Recognition of the ferredoxin-fold domain of FDXACB1 by a nanobody

A surface that mixes charged side chains, small nonpolar patches and an exposed strand edge poses a chemical problem: a binder must cover the nonpolar parts while offering partners to the polar groups it takes out of water. The site examined here, on human ferredoxin-fold anticodon-binding domain-containing protein 1 (FDXACB1), was of this kind. All structures and outcomes below were computed predictions, and no affinity was measured.

Target sequence: LYPPCYVHDVSFWIDQKKGFDELEFHTVARAVSQDTIISIQFLSRFQHPKTQQVSLCYRLTYQTCDKALTQQQVASMQSQFRKEIQQHLYVIPR

Starting nanobody: QVQLQESGGGLVQPGGSLRLSCAASGFTFSSYAMTWVRQAPEKGLEWVSNINHGGSITYYADSVKGRFTVSRDNAKNTLYLQMNSLKPEDAAQYYCARDIYTYTYTGSVRVATWSYQYRGQGTQVTVSS

Modelled complex:
């Protein structure tokens, strides 16, 4: 039996003047998930044609080898992650 | 050559405090996030705490939150873990690690994965009643 694997996407508008610190994004994801995110995939960049705002979308894959994650635990981690990137990276979740 | 040396462990009574240090050399310490992990006898490795490269963002496992404080001094190439209100379940070998990321491509899609690199020999924390 394979451990459960959960996939969640996150998208957000960035602050173009401050820029997007991708290394900090990865650090926050790993730390908030208590090291249960095993990969992050960059999916897309979208620039709104009227406002020129830029959004980014990433796919996070959660899995552990020693304890089964539940859907509720992953949802809680994803919710906390969205909050933390807003605070530390000055992004606005979509 | 990357080296990490943990110190500061010892024997302490429940409710006591210890301060662990991790001396780093062989790399630009201020450029990397750092992590504390621990391993109790007959158990797997447990993530404890993380601190970003500049020291401004810290995170803790739920089991230690409010009791442990991670910090770093980039001028001295040293990572710290202040452990207060220690409990028997905190007894473990404590290790520091440098965070690194590996990027791979599947077609044109970029995927990042993490690893811990270059933990030292660890330092033992024992909590006895």
């Amino acid at each position: 039996l394979y451990p459960p694997c959960y996939v969640h996407d996150v998208s957000f508008w960035i602050d173009q003047k401050k820029g997007f610190d991708e290394l900090e994004f990865h650090t926050v994801a790993r730390a908030v998930s208590q090291d249960t995110i095993i990969s992050i995939q960059f999916l897309s960049r979208f620039q709104h044609p009227k406002t020129q705002q830029v959004s980014l979308c990433y796919r996070l894959t959660y899995q552990t080898c020693d304890k089964a994650l539940t859907q509720q635990q992953v949802a809680s981690m994803q919710s906390q992650f969205r909050k933390e990137i807003q605070q530390h990276l000055y992004v606005i979740p979509r | 050559q990357v080296q990490l040396q943990e110190s500061g462990g010892g024997l302490v009574q429940p409710g006591g405090s210890l301060r662990l240090s991790c001396a780093a050399s062989g790399f630009t310490f201020s450029s990397y996030a750092m992590t504390w992990v621990r391993q109790a006898p007959e158990k797997g490795l447990e993530w404890v705490s993380n601190i970003n490269h500049g020291g401004s963002i810290t995170y803790y496992a739920d089991s230690v939150k409010g009791r442990f404080t991670v910090s770093r001094d980039n001028a001295k190439n040293t990572l710290y873990l202040q452990m207060n209100s220690l409990k028997p379940e905190d007894a473990a070998q404590y290790y520091c690690a440098r965070d690194i990321y590996t990027y791979t491509y599947t077609g044109s899609v970029r995927v990042a994965t993490w690893s811990y690199q270059y933990r030292g020999q660890g330092t033992q924390v024992t909590v006895s009643s």

Numbering is sequential along each chain and follows no antibody scheme. In the starting model, the binder's framework residue Trp47 and its second binding loop, CDR2, lay against the target's helices and an adjoining loop. The binder's CDR3 reached the strand edge, where its Arg110 and Ala112 paired backbone to backbone with target Phe42 and Ile40.

The first round made the change p.Thr35Asn in CDR1, and the nanobody ended up with about the same predicted binding. Threonine had made no lasting contact, and asparagine only grazed target Arg30. Elsewhere, binder Ala33 and Asp99 gained contacts with target Thr27, and binder Asp62 with target Gln34, while binder Asn52 let go of target Glu24. These shifts may have offset one another. The starting sequence remained the working design.

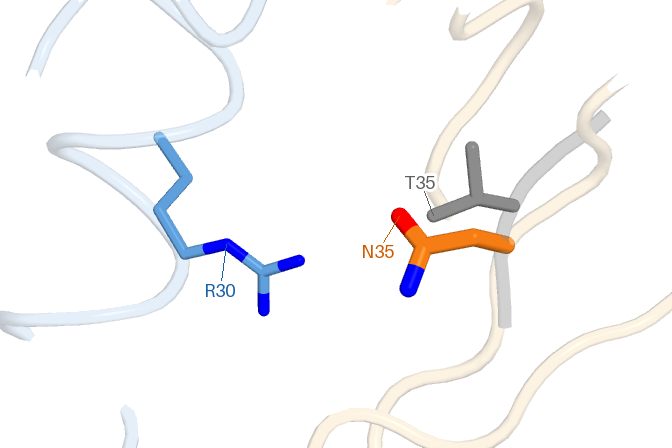
The change p.Thr35Asn beside target Arg30, with the old side chain in gray, the new one in orange and the target's residues in blue. Dashes in these pictures mark polar contacts in a single prediction; only those that persist from model to model count as bonds in the text.

With p.Thr35Phe, predicted binding fell sharply. A small polar residue that sat clear of the target gave way to a rigid aromatic ring, and the nanobody could no longer be placed reliably. The ring may have fitted poorly, but there were no dependable contacts to show how. The working design kept threonine.

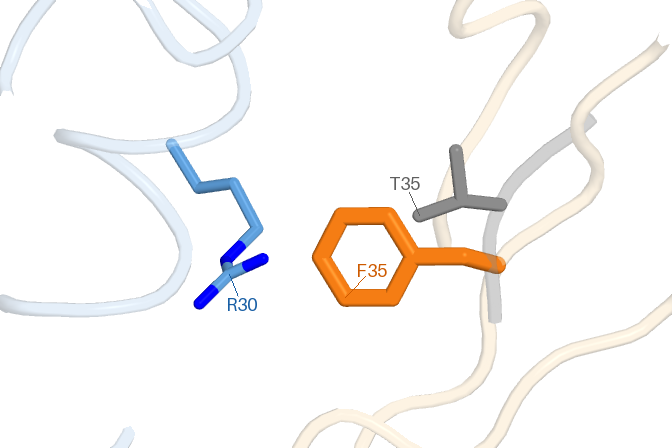
The change p.Thr35Phe, shown with target Arg30.

In CDR3, p.Tyr116His left the nanobody about as good a binder in the prediction. Tyrosine had rested against target Arg30 and Asp35 and hydrogen-bonded to the aspartate, whereas histidine bonded to the arginine. Binder Thr35 and Asp99 also engaged that arginine, and binder His53 settled against target Glu24, but binder Trp114 lost contact with target Ile37 and Ile40. The exchange appeared roughly even, and Tyr116 stayed.

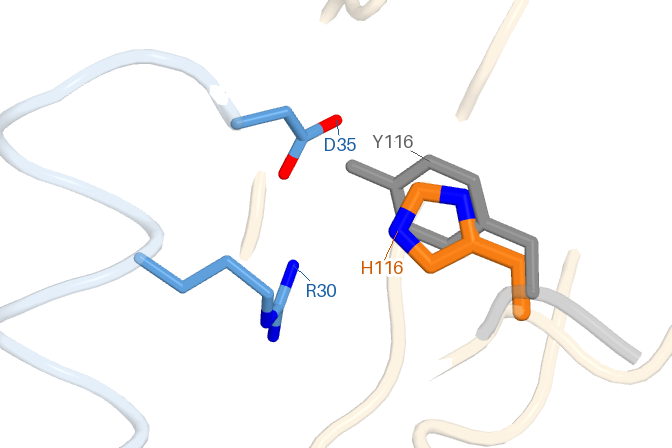
The change p.Tyr116His, shown with target Arg30 and Asp35.

As for p.Thr35Trp, the nanobody ended up with better predicted binding. Where threonine had made no steady contact, the indole lay against Thr27 and Arg30 on the target helix. It probably bridged a gap, offering a broad face to the threonine methyl and the long arginine side chain. Since phenylalanine had fared badly, the benefit seemed to depend on the particular shape or polarity of indole. Trp35 entered the working design.

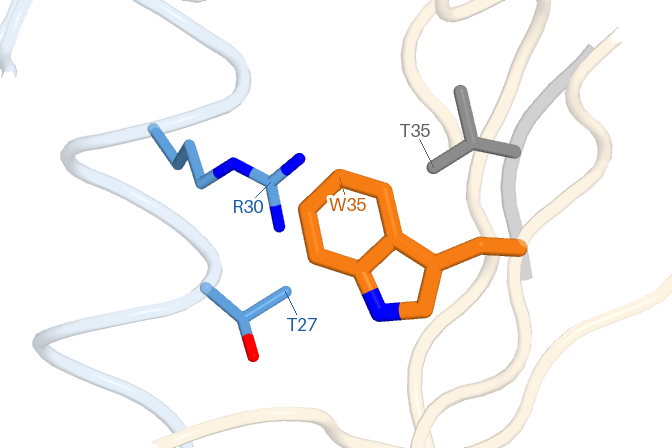
The change p.Thr35Trp, shown with target Thr27 and Arg30.

Under p.Trp35Ile, computed binding went down. The ring that had met target Thr27 and Arg30 was gone, and no trustworthy arrangement of the complex emerged. Isoleucine is hydrophobic but short and branched, so it presumably could not span the same distance. Trp35 was retained.

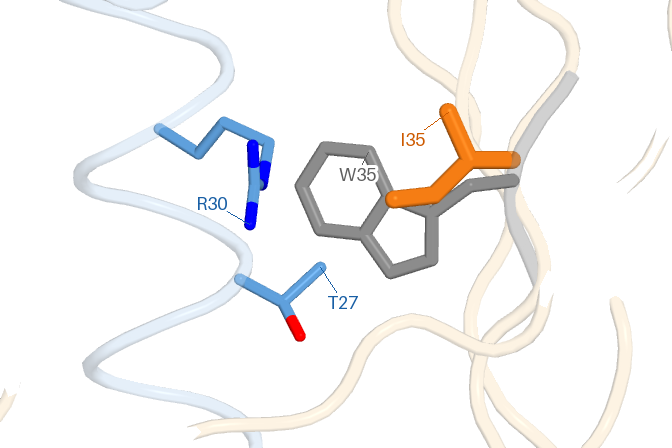
The change p.Trp35Ile, shown with target Thr27 and Arg30.

The CDR3 change p.Trp114Val left a far weaker predicted binder. This tryptophan had covered target Arg30 and the stretch from Ile37 to Ile40, reaching from helix to strand. With valine, the position of the nanobody became uncertain, suggesting that the large ring was an anchor that a small aliphatic group could not replace. The change was set aside.

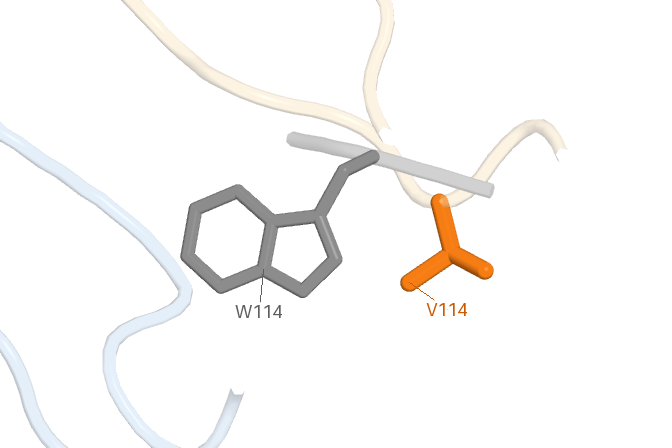
The change p.Trp114Val, with the old binder laid onto the new pose.

With p.Asp99Glu, also in CDR3, the nanobody ended up binding far worse in the prediction. Aspartate had no persistent target contact in the working design, and the glutamate variant gave no reliable complex, so contacts did not explain the loss. Because the charge was unchanged, the extra methylene may have crowded the interface or disturbed the loop. Asp99 stayed.

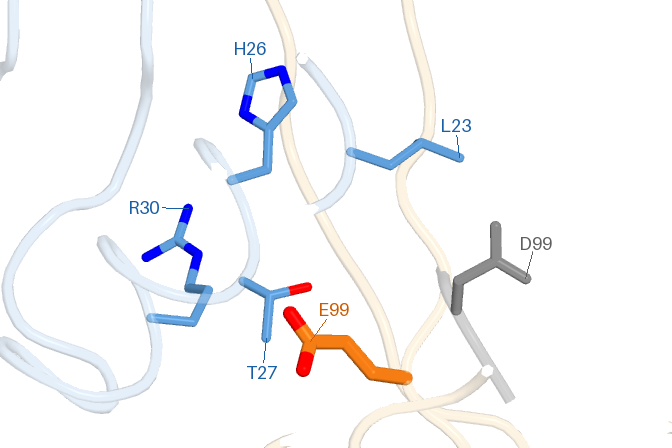
The change p.Asp99Glu, shown with target Leu23, His26, Thr27 and Arg30.

On the change p.Asn50Thr in CDR2, predicted binding rose greatly. Both residues only brushed target Thr27 and Ala31, so the direct contacts offered no explanation. The gains lay elsewhere: binder His53 hydrogen-bonded to target Glu24, as it had at the start, binder Asp99 met target Arg30, and binder Thr113 met target Ser39. The compact threonine may have let the whole face seat more closely. Thr50 joined Trp35 in the working design.

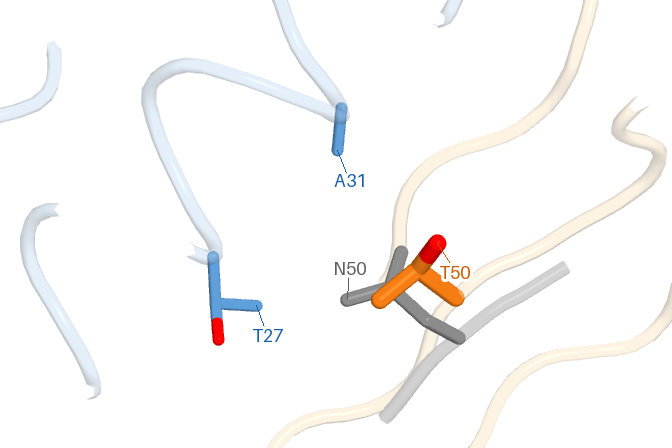
The change p.Asn50Thr, shown with target Thr27 and Ala31.

In the next round, p.Tyr103Val left predicted binding strength about equal. This CDR3 tyrosine had skimmed target Glu22, Leu23 and His26, and valine made no lasting contact. Meanwhile binder Ile57 came against target Glu24, and binder Tyr116 against target Asp35. The ring at position 103 seemed dispensable, but its removal brought no clear advantage, and it was kept.

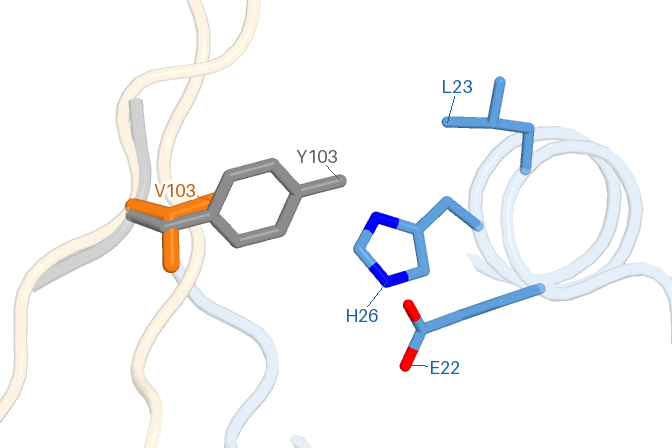
The change p.Tyr103Val, shown with target Glu22, Leu23 and His26.

As for p.Val111Leu, the nanobody ended up with far worse modelled binding. Valine had leaned on target Gln41 from between the two CDR3 residues that paired with the target strand. Leucine yielded no dependable placement. It is longer and lacks the branch at the beta carbon that favors an extended backbone, and either difference could have upset the pairing. The working design was unchanged.

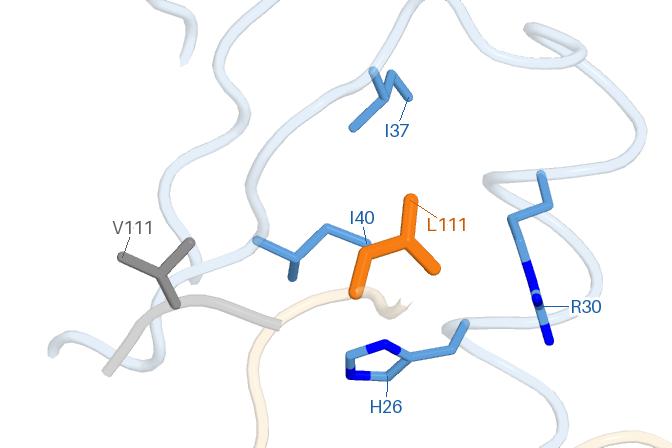
The change p.Val111Leu, with the old binder laid onto the new pose and target His26, Arg30, Ile37 and Ile40 drawn.

With p.Val111Pro, predicted binding dropped steeply. In place of valine's contact with target Gln41 there was again no well-defined complex. Proline restricts the backbone and has no amide hydrogen, so it probably distorted the short paired segment. It was not carried forward.

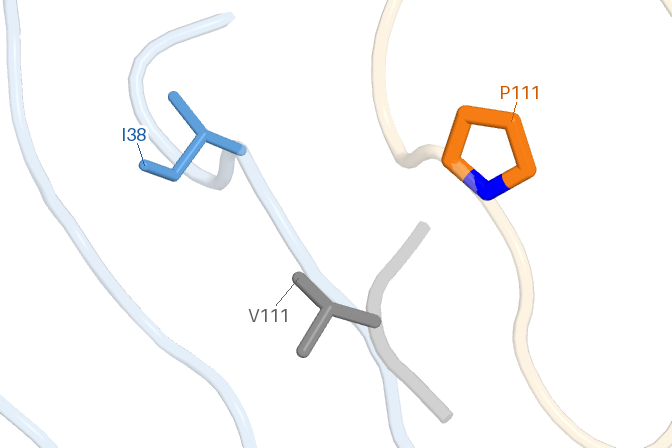
The change p.Val111Pro, with the old binder laid onto the new pose and target Ile38 drawn.

The change p.Val111Thr left the nanobody a stronger predicted binder. Threonine preserved the packing against target Gln41 and added a hydrogen bond to it. Unlike leucine or proline, it closely matches the size and branching of valine, so it likely maintained the strand geometry while giving the glutamine a polar partner. Thr111 entered the working design.

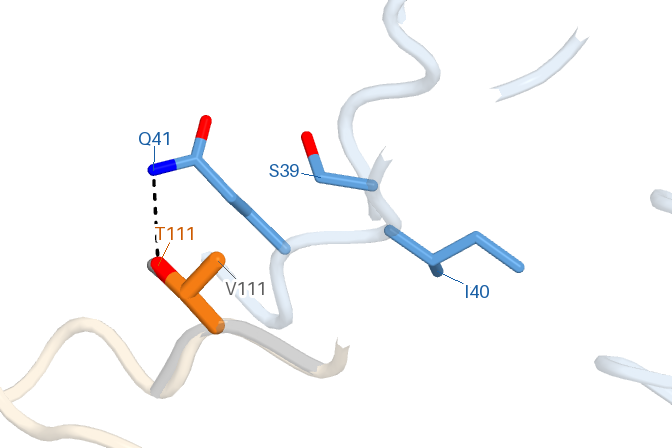
The change p.Val111Thr, shown with target Ser39, Ile40 and Gln41.

With p.His53Arg in CDR2, the nanobody ended up binding about as well as before in the calculation. Histidine had hydrogen-bonded to target Glu24, whereas the longer arginine formed a salt bridge with Asp21 in a nearby target loop. One polar contact apparently replaced another of similar worth, and His53 stayed.

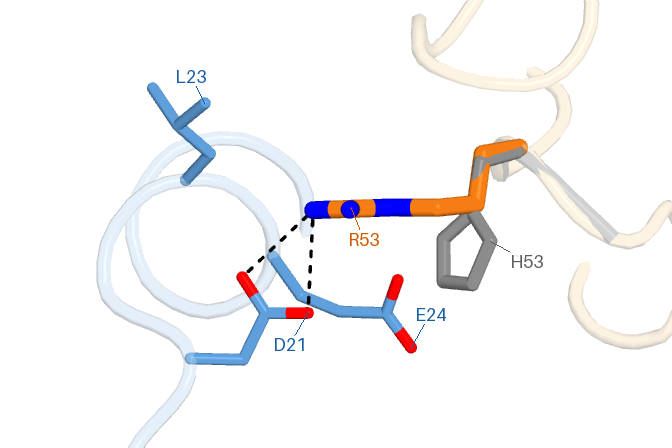
The change p.His53Arg, shown with target Asp21, Leu23 and Glu24.

Under p.His53Lys, expected binding stayed roughly level. Lysine likewise traded the hydrogen bond to target Glu24 for a salt bridge with target Asp21. The attraction may have been offset by the cost of desolvating and ordering a flexible charged side chain. The working design kept histidine.

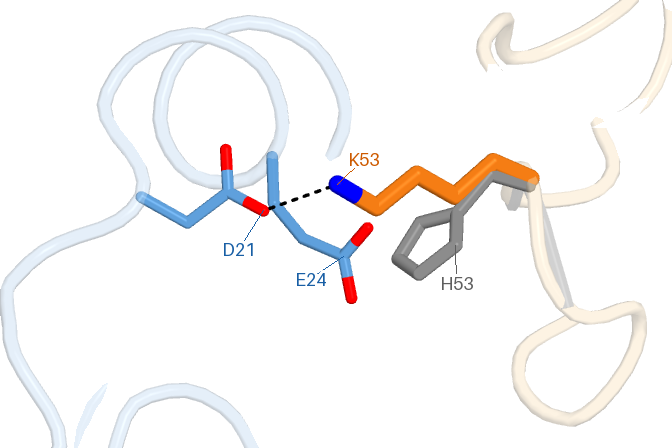
The change p.His53Lys, shown with target Asp21 and Glu24.

The best design of the series carried p.Thr35Trp, p.Asn50Thr and p.Val111Thr. It was predicted to bind far better than the starting nanobody, and its interface was modelled with confidence.

Final nanobody: QVQLQESGGGLVQPGGSLRLSCAASGFTFSSYAMWWVRQAPEKGLEWVSTINHGGSITYYADSVKGRFTVSRDNAKNTLYLQMNSLKPEDAAQYYCARDIYTYTYTGSVRTATWSYQYRGQGTQVTVSS

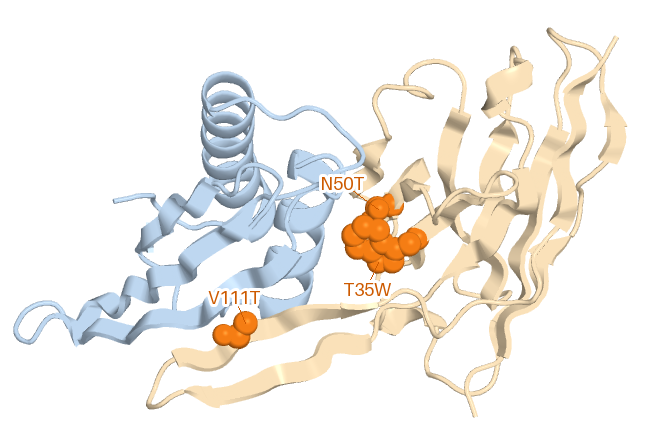
The whole final complex, with the target in pale blue, the binder in pale orange and the side chains that differ from the start as orange spheres.

The predictions favored a binder that surrounded target Arg30, using tryptophans at positions 35 and 114, a salt bridge from Asp99, and hydrogen bonds from Tyr101 and Tyr116. They also favored a compact threonine at binder position 50, facing the helix. At the strand edge they preferred backbone pairing through binder positions 110 and 112, with a small, beta-branched residue between them, best of all one able to hydrogen-bond to target Gln41. Binder Trp47 and Tyr59 supplied further packing around target Ala31, although neither was varied. Binder position 53 tolerated arginine or lysine, 103 tolerated valine and 116 tolerated histidine, all without clear gain. The predictions argued against phenylalanine or isoleucine at binder position 35, valine at 114, glutamate at 99, and leucine or proline at 111, positions where exact shape appeared to matter more than general chemical class.